# Mutating a nanobody against a CHAD domain-containing protein

The target was a CHAD domain-containing protein from Bacillales.

Target sequence: MENLTAEEKQQSVEAFKSIIRKSEKALSHMKTDAPQTRLLEKRMKAARIGAETLLARWEGRELDVCKTDLIEAKKELASLLLTLPSFLKRSKEGSGQRTYIMRRIEAIKVAVFYLDDLIEKIE

Starting nanobody, numbered sequentially along the chain: QVQLQESGGGSVQAGGSLTLSCAASGYNGPPDWDGWFRQAPGKENEGVAAIITLVSYKTYADSVKGRFTISRDNAKDTVYLRMNSLKPEDTAIYYCASIVSRHPPGLIDDYWGQGTQVTVSS

All structures and outcomes here were computed, by comparing predicted interfaces, and none was measured.

## 1. His103 to Arg

His103, in the binder's CDR3, had no consistent contact with the target. For the Arg variant, predicted binding was stronger than the starting design's, and it became the reference. Arg103 found no steady partner either, so the contacts did not explain the gain.

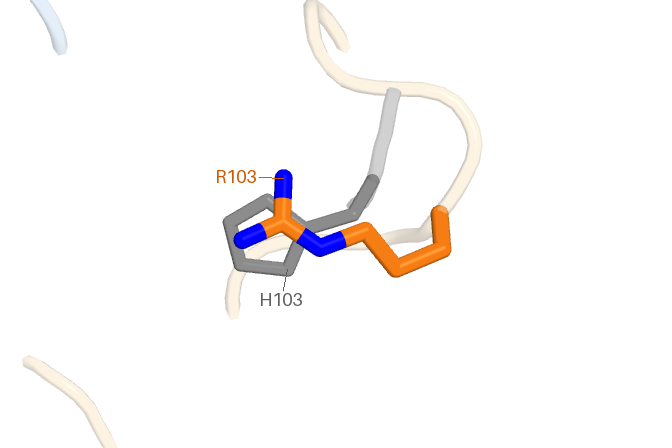
His103 to Arg, with the old side chain gray and the new one orange; target residues, blue in other close-ups, are too distant to appear. These views use one predicted model apiece and draw its polar contacts as dashes; the description keeps to bonds found in a majority of the models.

## 2. Ile99 to Phe

Ile99 in CDR3 rested against the target's Pro85 and Ile105. Computationally, the candidate carrying Phe bound comparably to the reference, which stayed in place. The ring kept only Pro85, while binder Trp33 left that proline and picked up target Ile105 and Lys109. The exchanges may have cancelled out.

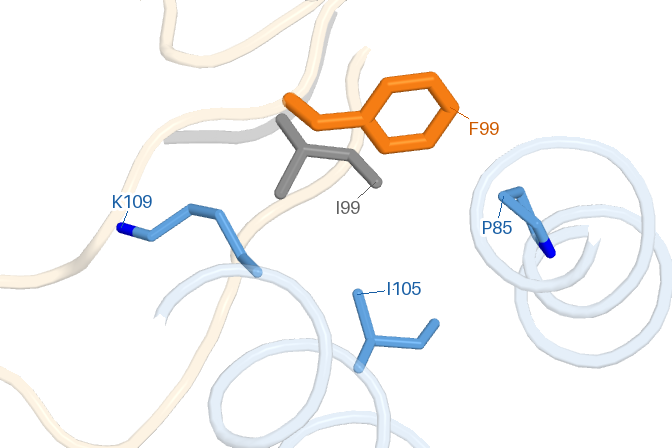
Ile99 to Phe, with target Pro85, Ile105 and Lys109.

## 3. Ile108 to Asp

Ile108 in CDR3 lay on the target's Leu88, Met102 and Ile105. With Asp there, predicted binding went sharply down, and the mutation was dropped. The model could not place Asp108 reliably, but a short, charged side chain probably suited this hydrophobic patch poorly.

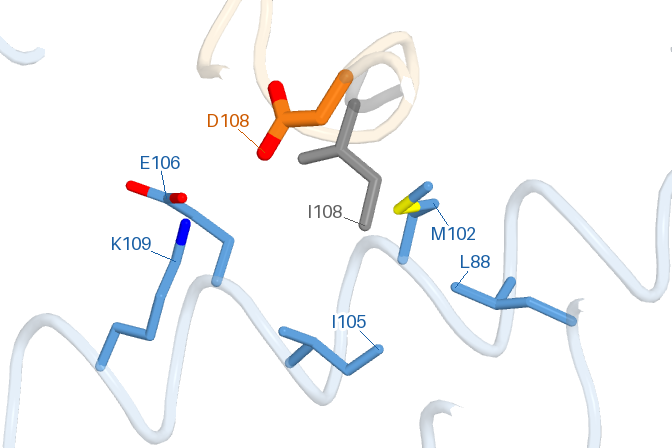
Ile108 to Asp, with target Leu88, Met102 and Ile105.

## 4. Ala50 to Ser

Ala50 in CDR2 just grazed the target's Leu82. The Ser variant was one to drop, predicted to bind worse. Serine brushed target Leu81 and Leu82, perhaps leaving its hydroxyl partly shielded from water with no hydrogen bond to the target in return.

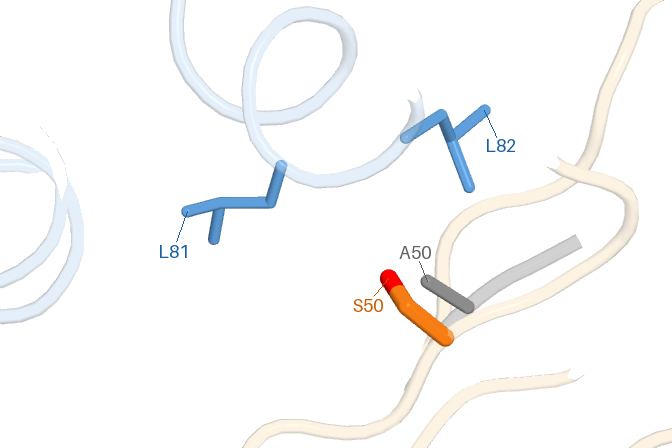
Ala50 to Ser, with target Leu81 and Leu82.

## 5. Ile108 to Tyr

This candidate put Tyr where Ile108 met the target's Leu88, Met102 and Ile105. Modelled binding improved, making it the new reference. Tyr108 gave up Leu88, kept Met102 and Ile105, and hydrogen-bonded to target Glu106, Lys109 and, through its backbone, Arg98. Binder Ser101 lost its own bonds to Glu106 and Lys109. Tyrosine seemed able to cover the hydrophobic patch while reaching its charged rim.

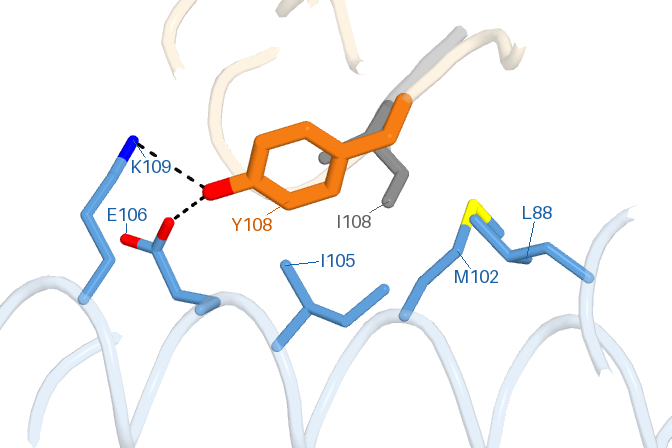
Ile108 to Tyr, with target Leu88, Met102, Ile105, Glu106 and Lys109.

## 6. Asp32 to Gly and Tyr108 to Ile

Asp32 in CDR1 formed a salt bridge with the target's Lys109, which Tyr108 also reached from across the hydrophobic patch. In short, the pair was predicted to bind far worse and was discarded. Gly32 only skimmed Lys109, and Ile108 held target Met102 and Ile105 without hydrogen bonds. Both polar losses plausibly contributed.

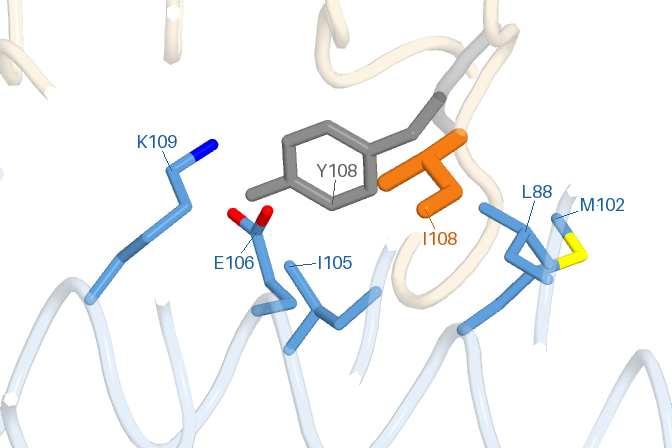
Tyr108 to Ile, with target Met102, Ile105, Glu106 and Lys109.

## 7. Ile99 to Phe

With Tyr108 present, binder Ile99 touched only the target's Pro85. For Phe in this background, expected binding was far weaker, so Ile stayed. Phe99 still met Pro85, but binder Phe37, Ile52 and Leu54 lost target Leu82, Val112 and Phe113, respectively. Since the same mutation had been neutral alongside Ile108, the two rings may have been hard to accommodate together.

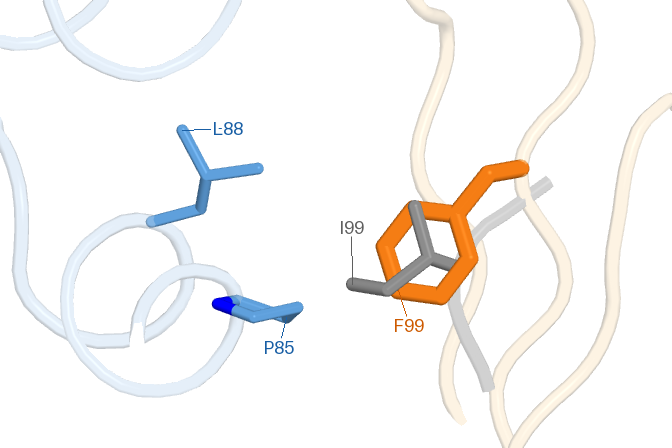
Ile99 to Phe, with target Pro85 and Leu88.

## 8. Asp32 to Met and Val100 to Tyr

Asp32 paired with the target's Lys109, whereas Val100 in CDR3 had no regular target partner. Computationally, the double mutant compared very unfavorably with the reference and was set aside. Met32 touched Lys109 without a salt bridge, and Tyr100 made no lasting contact. The missing charge was a suspect, though this candidate could not separate the mutations.

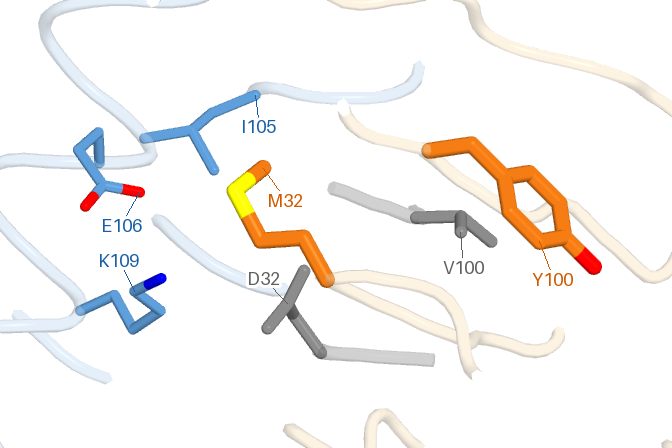
Asp32 to Met and Val100 to Tyr, with target Ile105, Glu106 and Lys109.

## 9. Asp110 to Leu

Asp110 in CDR3 leaned on the target's Leu88 and formed a salt bridge with its Arg98. Leu sent predicted binding steeply down and was not kept. It preserved the Leu88 contact but could not pair with Arg98, which suggested that the charge mattered.

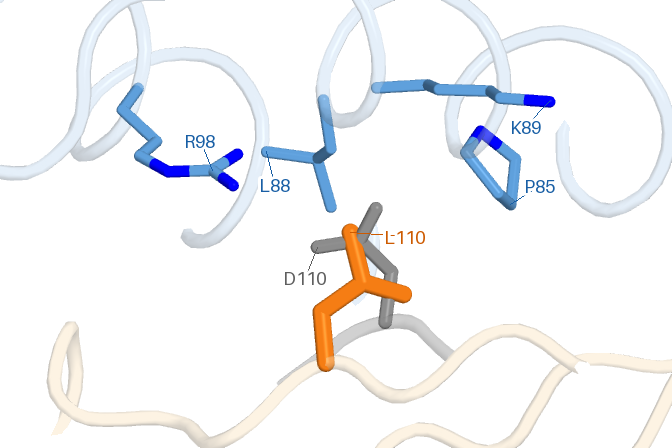
Asp110 to Leu, with target Pro85, Leu88, Lys89 and Arg98.

## 10. Asp32 to Met

Here Asp32, the partner of target Lys109, was mutated alone. The Met variant was predicted to bind worse and was dropped. It lay against target Ile105 and Lys109, apparently too little to repay the lost salt bridge. The setback was smaller than in candidate 8, implying that Tyr100 had added a cost there.

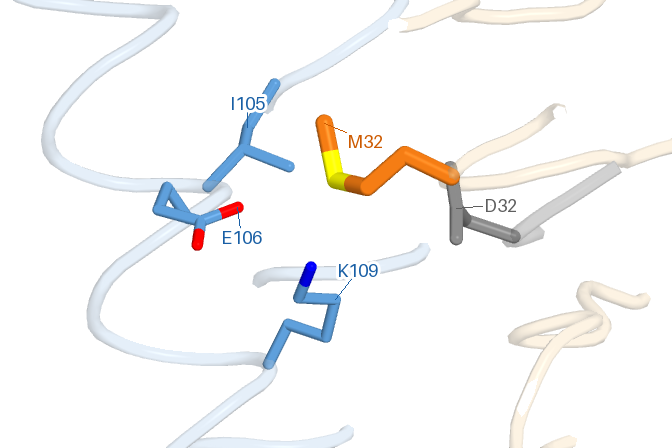
Asp32 to Met, with target Ile105, Glu106 and Lys109.

## 11. Trp33 to Leu

Trp33 in CDR1 covered the target's Leu81 and Pro85. Relative to the reference, computed binding improved with Leu, and the mutation was carried forward. Leu33 retained only Leu81, and some packing disappeared elsewhere too. A smaller side chain may have fitted more easily, but the contacts did not account for the gain.

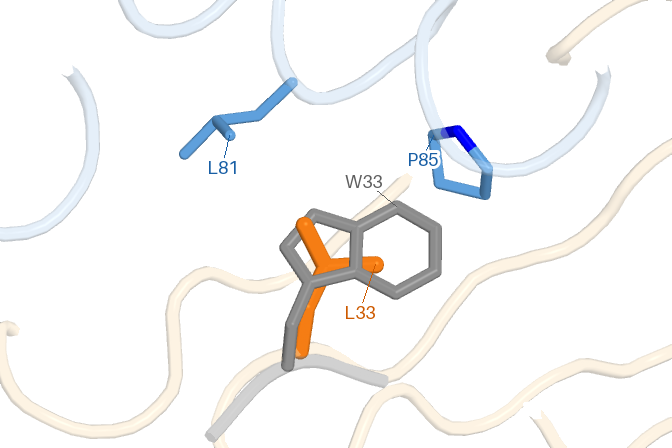
Trp33 to Leu, with target Leu81 and Pro85.

## 12. Ala50 to Ser and Pro105 to Tyr

Ala50 scarcely reached the target's Leu82, and Pro105 in CDR3 sat against its Leu4. The prediction, in brief, was worse binding, so neither mutation stayed. Ser50 again brushed target Leu81 and Leu82, while Tyr105 touched target Leu4 and Glu8 and hydrogen-bonded to Glu106. Serine had been unfavorable before and may have been again, leaving the tyrosine's own effect unresolved.

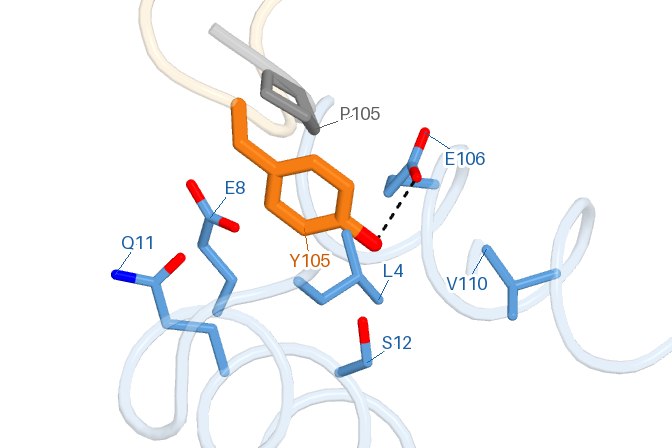
Pro105 to Tyr, with target Leu4, Glu8 and Glu106.

## 13. Asp110 to Ile

Binder Asp110 still touched target Leu88 and paired with Arg98. For the Ile variant, expected binding was far weaker than the reference's, and Asp remained. Ile110 contacted target Pro85 and Leu88 but, like leucine, forfeited the salt bridge, the likeliest common cause.

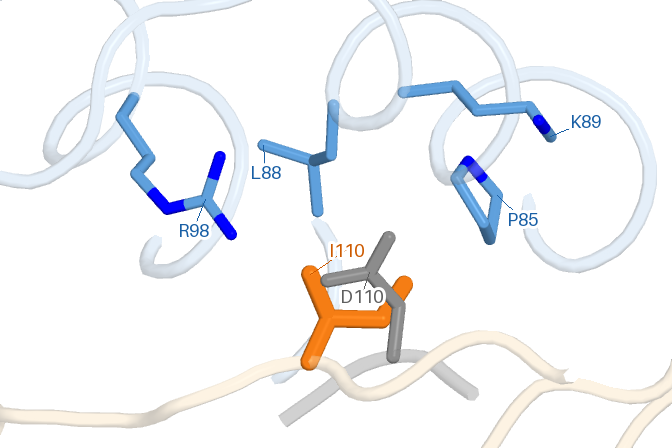
Asp110 to Ile, with target Pro85, Leu88, Lys89 and Arg98.

## 14. Leu33 to Ile and Leu54 to Phe

Leu33 contacted the target's Leu81, and Leu54 in CDR2 its Phe113. Computationally, the candidate carrying both mutations bound more favorably and became the reference. Ile33 kept Leu81, while Phe54 spread over target Lys109, Val112 and Phe113. Binder Val55 and Thr59 gained target Val112 and Leu82, respectively, although Tyr108 lost its hydrogen bond to Lys109. Broader hydrophobic coverage probably helped, but neither mutation was tested alone.

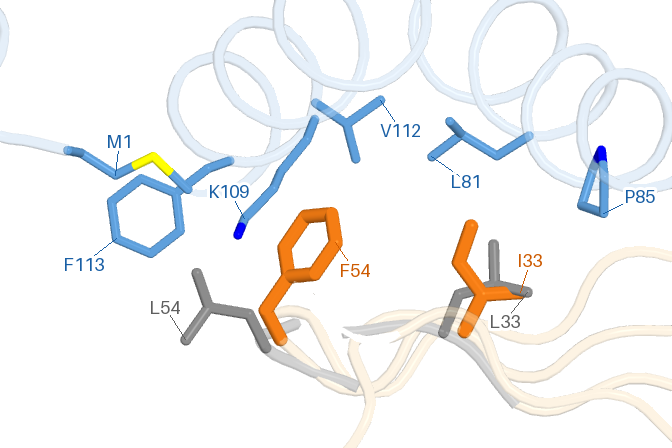
Leu33 to Ile and Leu54 to Phe, with target Leu81, Pro85, Lys109, Val112 and Phe113.

## 15. Phe54 to Trp and Tyr108 to His

Phe54 covered target Lys109, Val112 and Phe113, while Tyr108 engaged target Arg98, Met102, Ile105 and Glu106. With Trp and His, predicted binding fell far below the reference, and both were rejected. Trp54 gained a hydrogen bond to the Lys109 backbone but lost Val112. His108 still hydrogen-bonded to Glu106 but lost its packing there and the backbone bond to Arg98. Either change could have been responsible.

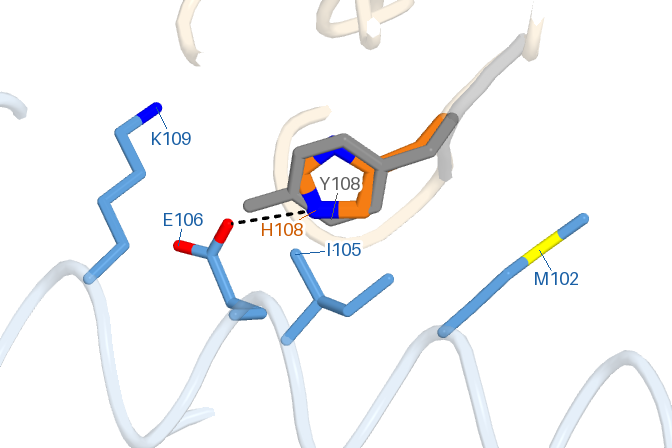
Tyr108 to His, with target Met102, Ile105, Glu106 and Lys109.

## 16. Leu107 to Val

Leu107 in CDR3 rested on the target's Met102. Put briefly, Val was predicted to bind far worse, so Leu stayed. No dependable placement emerged for Val107, and one can only guess that the shorter, beta-branched side chain missed Met102 or disturbed the loop.

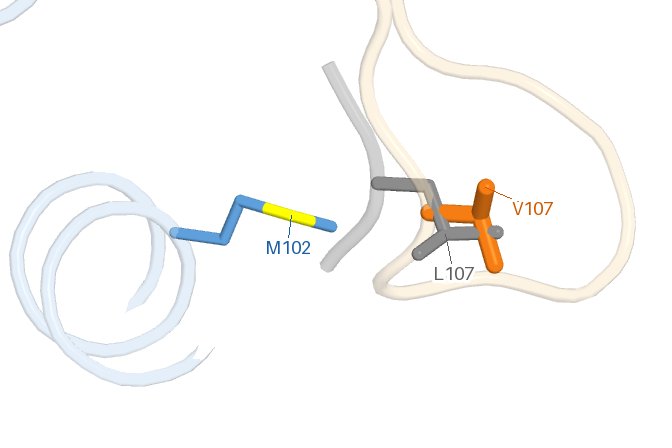
Leu107 to Val, with target Met102.

## The final design and the target's preferences

Candidate 14 was the best overall, with a confidently modelled interface and far better predicted binding than the start. Its net mutations were Trp33 to Ile, Leu54 to Phe, His103 to Arg and Ile108 to Tyr.

Final sequence: QVQLQESGGGSVQAGGSLTLSCAASGYNGPPDIDGWFRQAPGKENEGVAAIITFVSYKTYADSVKGRFTISRDNAKDTVYLRMNSLKPEDTAIYYCASIVSRRPPGLYDDYWGQGTQVTVSS

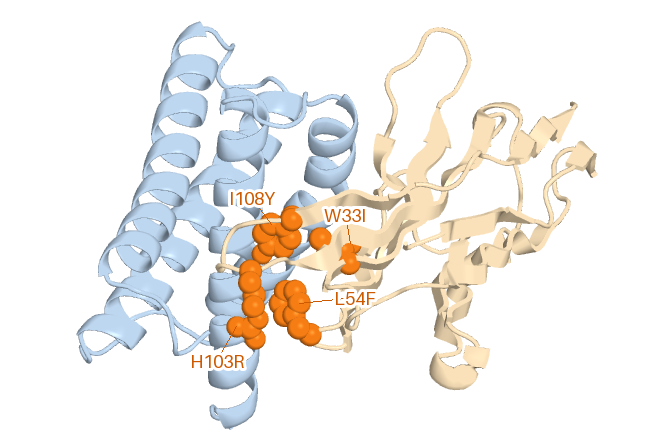
The final complex, with the target pale blue, the binder pale orange and side chains that differ from the start as orange spheres.

The predictions favored hydrophobic coverage of the target's helices, with acidic partners for nearby basic residues. On the binder, that meant Asp32 facing target Lys109, Asp110 facing target Arg98, and Leu107 on target Met102. Position 108 did best as tyrosine, covering target Met102 and Ile105 while hydrogen-bonding to Glu106. An aliphatic residue at 33 against target Leu81 was also favored, finally as Ile together with Phe54 over target Val112 and Phe113. Framework residues Phe37, Glu44, Asn45 and Trp112 engaged the target between Leu82 and Arg90 but were never varied, and the benefit of binder Arg103 remained unexplained.

The predictions argued against trading either binder aspartate for a hydrophobic residue, and against Asp at 108, Ser at 50, Val at 107, or Phe at 99 once Tyr108 was present.